Shaping a nanobody interface against Plav_3586

The starting design is a nanobody (VHH) that sits across a helix of its target, the bacterial UPF0102 protein Plav_3586.

Target: MKPARFAPRAARKGNPATGLAAYRLGLRAETLAVLLLRLKGYRVVARRLKTPAGEIDLVVRRGRALAVVEVKARGEGDAAAEALLPRQQRRLERAAAHLLGRYPHFADLDLRFDVVLIVPRRWPRHLADAWRP

Starting nanobody: QLQLQESGPGLVKPSETLSLTCTVSGGSVSDDDYTWGWIRQPPGKGLEWIGHILGGEDIDYNPSLENRVTISVDTSKNQFSLKLSSVTAADTAVYYCARFGFFRTSRGENFVRGQGTLVTVSS

Here is the predicted structure of the unmutated complex.
Amino acid sequence: MKPARFAPRAARKGNPATGLAAYRLGLRAETLAVLLLRLKGYRVVARRLKTPAGEIDLVVRRGRALAVVEVKARGEGDAAAEALLPRQQRRLERAAAHLLGRYPHFADLDLRFDVVLIVPRRWPRHLADAWRP
Amino acid sequence: QLQLQESGPGLVKPSETLSLTCTVSGGSVSDDDYTWGWIRQPPGKGLEWIGHILGGEDIDYNPSLENRVTISVDTSKNQFSLKLSSVTAADTAVYYCARFGFFRTSRGENFVRGQGTLVTVSS
Repeated sequence: MKPARFAPRAARKGNPATGLAAYRLGLRAETLAVLLLRLKGYRVVARRLKTPAGEIDLVVRRGRALAVVEVKARGEGDAAAEALLPRQQRRLERAAAHLLGRYPHFADLDLRFDVVLIVPRRWPRHLADAWRP
Repeated sequence: QLQLQESGPGLVKPSETLSLTCTVSGGSVSDDDYTWGWIRQPPGKGLEWIGHILGGEDIDYNPSLENRVTISVDTSKNQFSLKLSSVTAADTAVYYCARFGFFRTSRGENFVRGQGTLVTVSS
């Protein structure tokens, strides 16, 4: 359904550590988020779902909870990156509105907005119910 | 208090255009907290999303129908409409207009629909 999450920026043999590291971080970001959420009992409904309001990284479900998930890769000095800016929140809210319109059978579920933070060499952090509209 | 009502012909000939209107009372089609759209249920099958509009501006169509479907809004009449061109017997279904959303609803209603109208495509 969705294309590869990241294209390697520098996948040349002349500088394999830089290119491979960037590629591995991209694979790890979404893959770690999916693995974490599945370990917590979520089922992945969609990945990289395109809408007129933008792309949703992950849509997951557990019981009555339907979560629109933003996956953020965090480096050093990114403490402010845990929270999404209001414009980014509204983008995801509009994208979720499109999601609910497309899938009427989700109408009885409890929509939630989550963030998964990915930091190299640490477990992903799942911020459930990270904001409400 | 919100009410959605479908109106339009119940019988359409093959190759012609199916045209329905949804009249909204107790709310505004311009409200960008909601999508306003059309779904249908063919006999013996599940619901199929046709398309919707968010806040009177952003339109999204089911890719399987996008070449034949047009959704439009008339804010002065608080209505939105469906046109589906080149219909065949496969387009026979109960058609519903609906409002979907989660945002800031005090009553928790994410899905409100009309009663539905059967449209039959037949000679």

Every structure here is predicted, and every effect on binding is computed from those models rather than measured. Residues are numbered sequentially along each chain, not by an antibody scheme.

The binder's D32 in CDR1 and D58 in CDR2 form salt bridges with target R94, while its D60 pairs with target R102. Binder T35, W49, H52 and L54 lie along the target helix, around A97, H98 and G101. In CDR3, F100 covers target L100, G101 and P104, F102 meets target L111, F103 rests on target E93 and P133, and F111 touches target A107. Each design swaps binder residues in the baseline, meaning the best design so far.

1. D60N gives a far poorer predicted binder. Binder D60 lies against target P52 and forms a salt bridge with target R102. Asparagine has nearly the same shape but no charge, and with it the complex cannot be modelled reliably. The charge probably matters, so the salt bridge is the likely loss. The starting design remains the baseline.

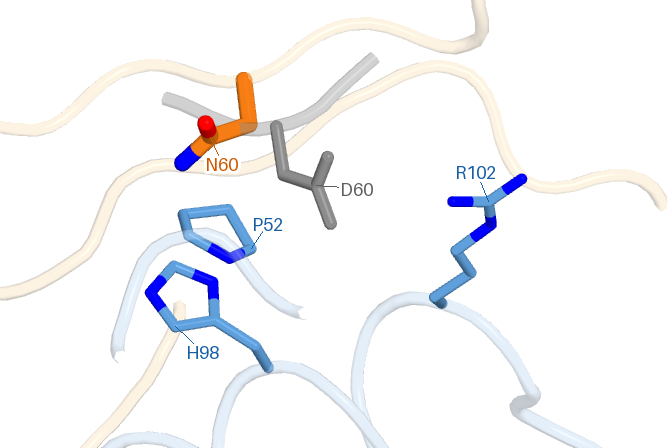
D60N near target P52, H98 and R102, with the old side chain in gray, the new one in orange and target residues in blue. In every panel, a dashed line is a polar contact in that particular model; some don't hold up in repeat predictions, and the text doesn't count them.

2. D32Y/T35L is disfavored by the calculation. Binder Y32 gives up the aspartate's salt bridge to target R94 and finds no lasting partner. Binder L35 keeps the threonine's contact with target A97 and extends to H98. The extra packing may not repay the lost charge pair, though neither swap is tested alone. Both are dropped.

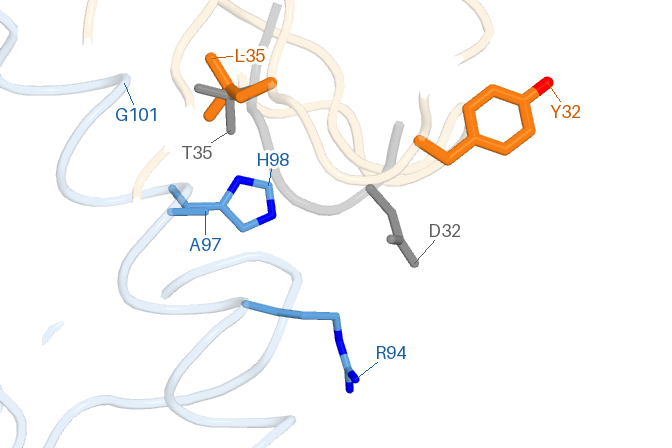
D32Y/T35L beside target R94, A97, H98 and G101.

3. E109I is expected to help. The glutamate in CDR3 has no stable contact with the target, whereas isoleucine settles against target L100, A107, L109 and L111. These residues form a nonpolar patch, which plausibly suits a branched hydrocarbon better than a carboxylate that is costly to take out of water. This design becomes the baseline.

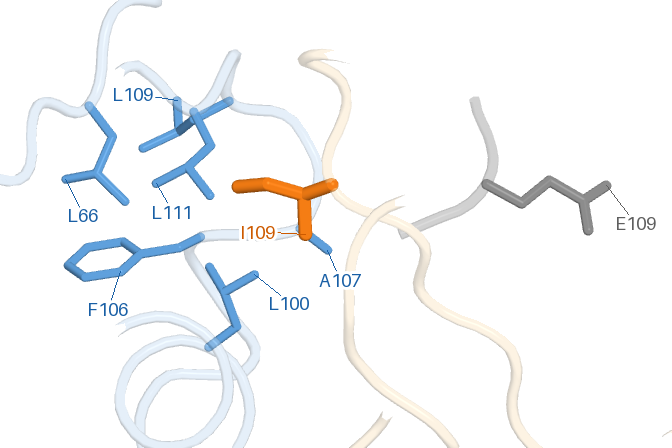
E109I, with the old binder laid onto the new pose, near target L100, A107, L109 and L111.

4. F102L/T105I is predicted to be harmful. Binder F102 now spans target E93, L111 and P133. Leucine keeps target E93 and picks up A97, but leaves L111 and P133. Binder T105 only grazes target P133, and isoleucine there makes no consistent contact. Reduced nonpolar coverage may be the cost, but either swap could contribute, and neither is kept.

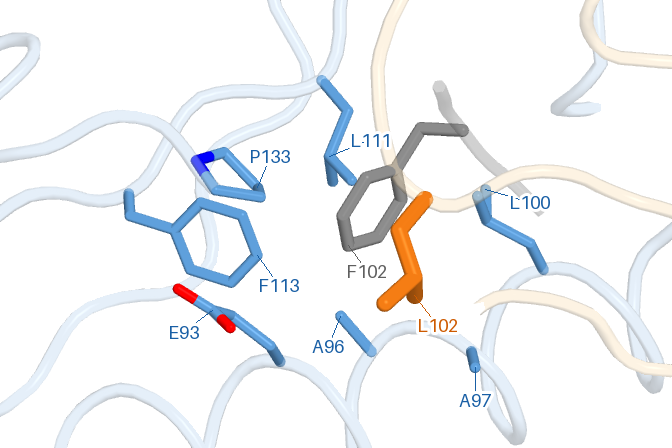
F102L among target E93, A97, L111 and P133.

5. D58Y is predicted to be harmless, with no real gain. Binder D58 touches target P52 and pairs with target R94, and tyrosine retains only the proline contact. This particular salt bridge therefore seems dispensable, or else the ring's packing makes up for it. The baseline keeps D58.

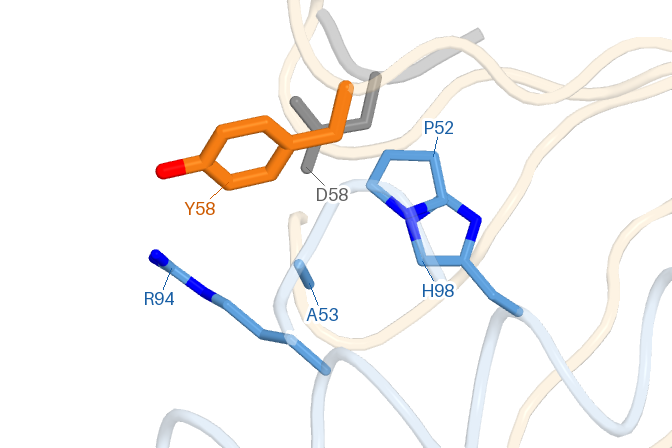
D58Y alongside target P52, A53, R94 and H98.

6. The calculation strongly disfavors H52T. The CDR2 histidine hydrogen-bonds to target H98 and fits against both that residue and target G101. With threonine, no trustworthy placement of the binder emerges. Glycine leaves a hollow on a helix surface, and a short side chain probably cannot fill it while also reaching the hydrogen-bond partner. Binder H52 stays.

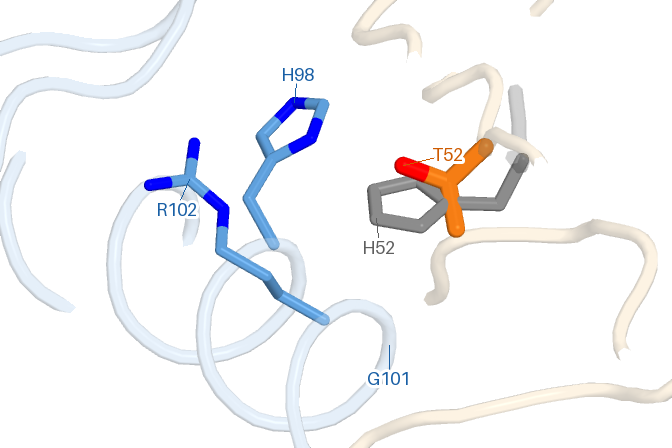
H52T facing target H98, G101 and R102.

7. D33Y/F102I is a better predicted binder. Binder D33 has no regular partner, but Y33 lies against target R90, as aromatic rings often do with arginine. Binder I102 keeps the phenylalanine's contacts with target E93, L111 and P133 and adds A96 and A97. Elsewhere, binder R104 gains a hydrogen bond to the backbone of target L111 and a salt bridge to target D129, although it also approaches the positive target R132. Binder D58 leaves target P52. CDR3 may be seated more snugly, but the credit cannot be divided, and both swaps enter the baseline.

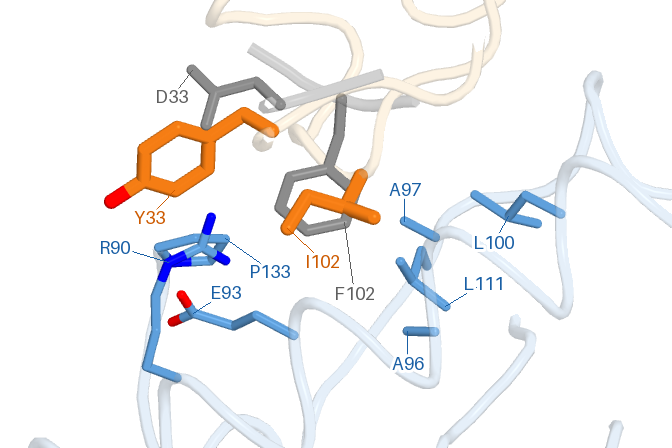
D33Y/F102I with target R90, E93, A96, A97, L111 and P133.

8. H52N/D60E is expected to hurt badly. In the baseline, binder H52 hydrogen-bonds to target H98 and touches G101 and R102, while binder D60 engages target P52 and R102. The new design yields no dependable model of the complex. Asparagine can still hydrogen-bond and glutamate is still acidic, which suggests that length and shape matter at one or both positions. The pair is discarded.

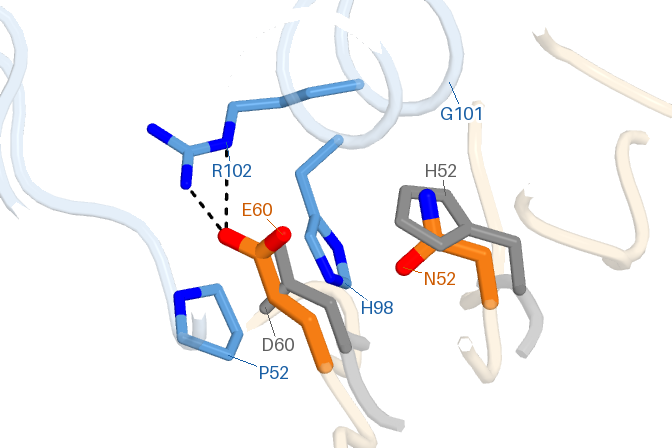
H52N/D60E next to target P52, H98, G101 and R102.

9. I102W/R104E is predicted to be very harmful. Tryptophan puts a bulky ring where isoleucine fits between the target helix and target L111 and P133. Glutamate reverses the charge that pairs with target D129. Crowding and repulsion are both plausible, but the binder's position is too uncertain to show either. The baseline is unchanged.

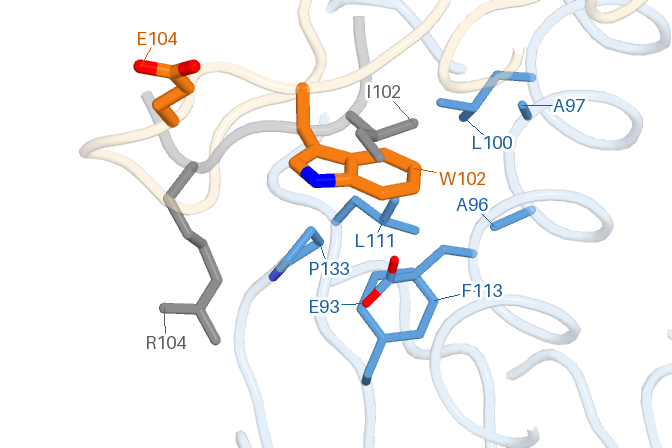
I102W/R104E in a view of target E93, A96, A97, L111 and P133.

10. The calculation is about neutral on I102V. Valine, branched like isoleucine but a carbon smaller, keeps the contacts with target E93, A96, A97, L111 and P133 and adds F113. Binder T35 gains a hydrogen bond to the backbone of target A97, while binder R104 loses its bond to target L111. These changes appear to balance, and the baseline retains I102.

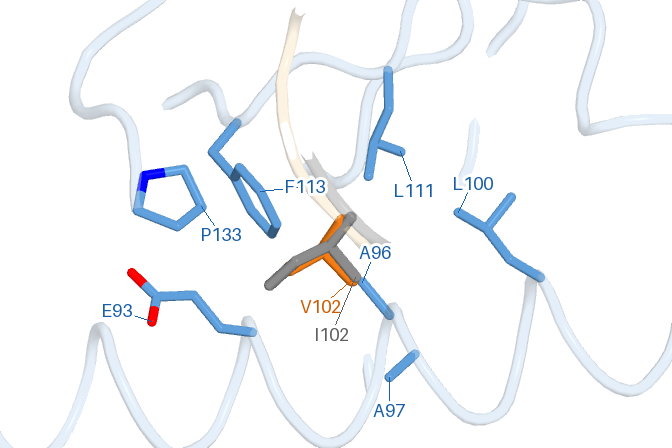
I102V surrounded by target E93, A96, A97, L111, F113 and P133.

11. D58E/F100I is favored by the calculation. Binder D58 only skims target P52 and H98. The longer glutamate touches target A53, forms a salt bridge with target R94 and hydrogen-bonds to target H98. Binder I100 still covers target L100 and P104 but lacks the ring's contact with G101, and binder T105 now meets target D108. Glutamate's reach is an appealing explanation, though no design isolates it. Both swaps are carried forward.

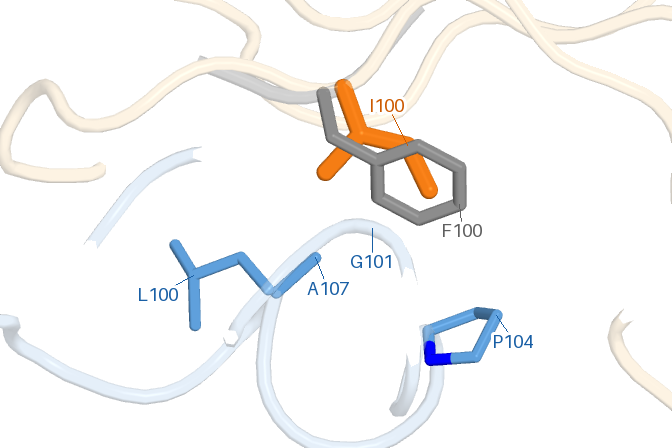
F100I beside target L100, G101, P104 and A107.

12. E58D/I102Y makes a poorer predicted binder. Aspartate keeps the salt bridge to target R94 but loses A53 and H98. Tyrosine holds target L111 and P133 but not the helix residues E93, A96 and A97. Binder D32 also loses a backbone hydrogen bond with target R90, binder Y33 leaves that arginine, and binder R104 no longer bonds to target L111. Either swap may loosen the fit, so both are set aside.

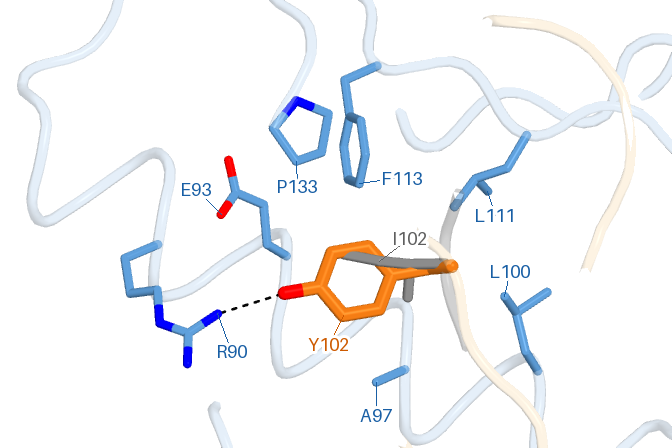
I102Y shown with target R90, E93, A97, L111 and P133.

13. L54R/R104N is heavily disfavored by the calculation. Binder L54 nestles against target R94, A97 and H98. Arginine there touches only target R94, bringing positive charges together. Binder N104 loses the arginine's links to target L111 and D129 and forms nothing stable instead. Binder D32 and T35 also let go of target R90 and A97, respectively, although binder I39 reaches target P104. Repulsion and lost CDR3 anchoring could both contribute, and the baseline stands.

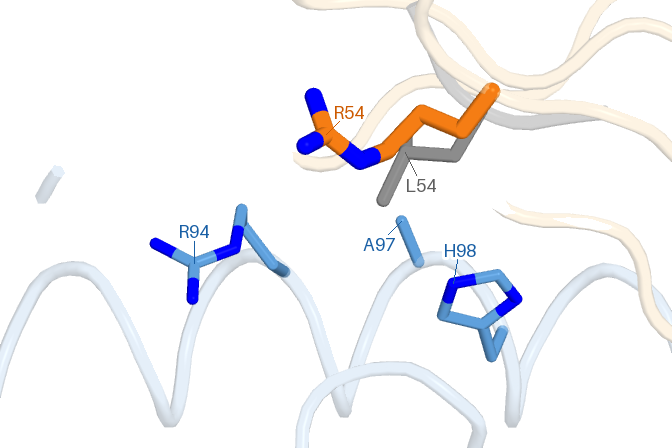
L54R opposite target R94, A97 and H98.

14. I102V/F111L is expected to hurt. Binder F111 rests on target P104 and A107, whereas leucine just brushes A107. Valine keeps target A96, A97 and L111 but this time loses E93 and P133, and binder T105 parts from target D108. Since valine alone is tolerated in design 10, suspicion falls on the missing ring, with the caution that the baseline has changed since then. Neither swap is adopted.

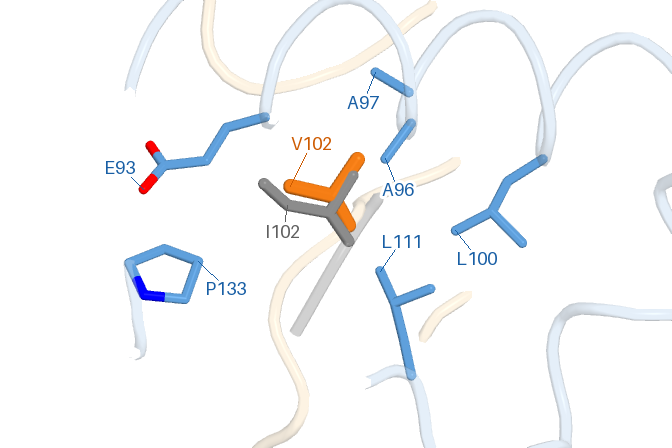
I102V near target E93, A96, A97, L111 and P133.

15. D60Y is a much poorer predicted binder. Tyrosine still touches target P52 and adds H98, but cannot form the salt bridge to target R102. The whole binder shifts: its framework residues I39 and L47 meet target P104, while its D32 and Y33 separate from target R90. Added bulk together with lost charge probably unseats it. The baseline keeps D60.

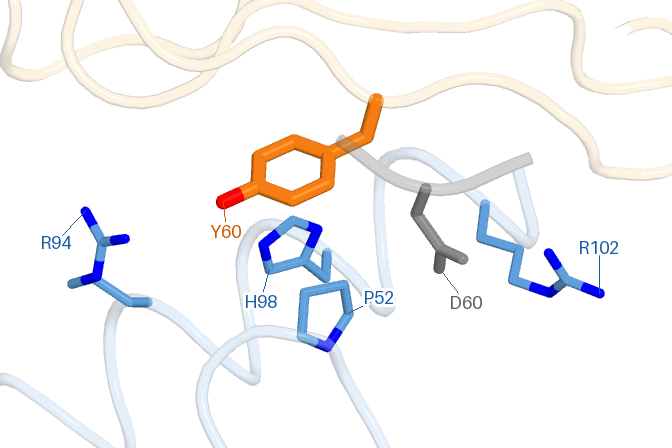
D60Y among target P52, R94, H98 and R102.

16. D60V is predicted to be harmful. Valine preserves the contact with target P52 but loses the salt bridge to R102. Binder H52 now touches that arginine, binder R104 presses against the like-charged target R112, and binder T105 leaves target D108. Lost charge again seems the likely cause, though the contacts do not explain why valine costs less than asparagine does on an earlier baseline. The swap is dropped.

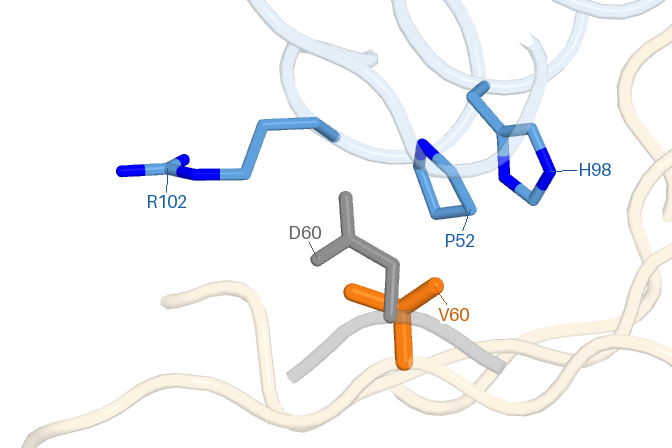
D60V alongside target P52, H98 and R102.

The best overall is design 11, which carries D33Y/D58E/F100I/F102I/E109I. It is a far better predicted binder than the start, with a confidently modelled interface.

Final nanobody: QLQLQESGPGLVKPSETLSLTCTVSGGSVSDDYYTWGWIRQPPGKGLEWIGHILGGEEIDYNPSLENRVTISVDTSKNQFSLKLSSVTAADTAVYYCARIGIFRTSRGINFVRGQGTLVTVSS

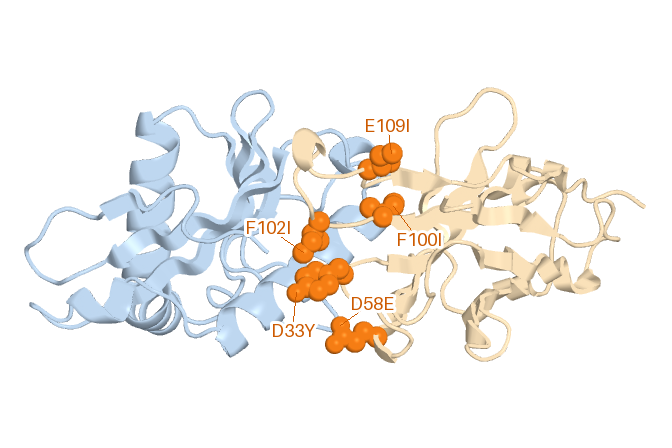
The whole final complex, with the target in pale blue, the binder in pale orange and side chains that differ from the start as orange spheres.

Against this target, the predictions favor acidic side chains facing the arginines of its helix. Binder D60 with target R102 is the best-supported pairing, joined in the final model by binder E58 with target R94 and binder D32 with target R90, where binder Y33 also rests. Between these charges, the favored design keeps histidine at binder position 52, leucine at 54 and the untested framework W49 close against the helix.

In CDR3, the predictions favor a compact, beta-branched isoleucine or valine at 102, a nonpolar residue at 100, phenylalanine at 111, and arginine at 104 to reach target D129. Isoleucine is favored over glutamate at binder position 109, although its early contacts are not seen in the final interface. The calculations argue most directly against removing the binder's charge at 60 or shrinking its H52. On the weaker evidence of paired swaps, they also discourage leucine or large rings at binder position 102, a positive charge at 54, and giving up the binder's D32, R104 or F111.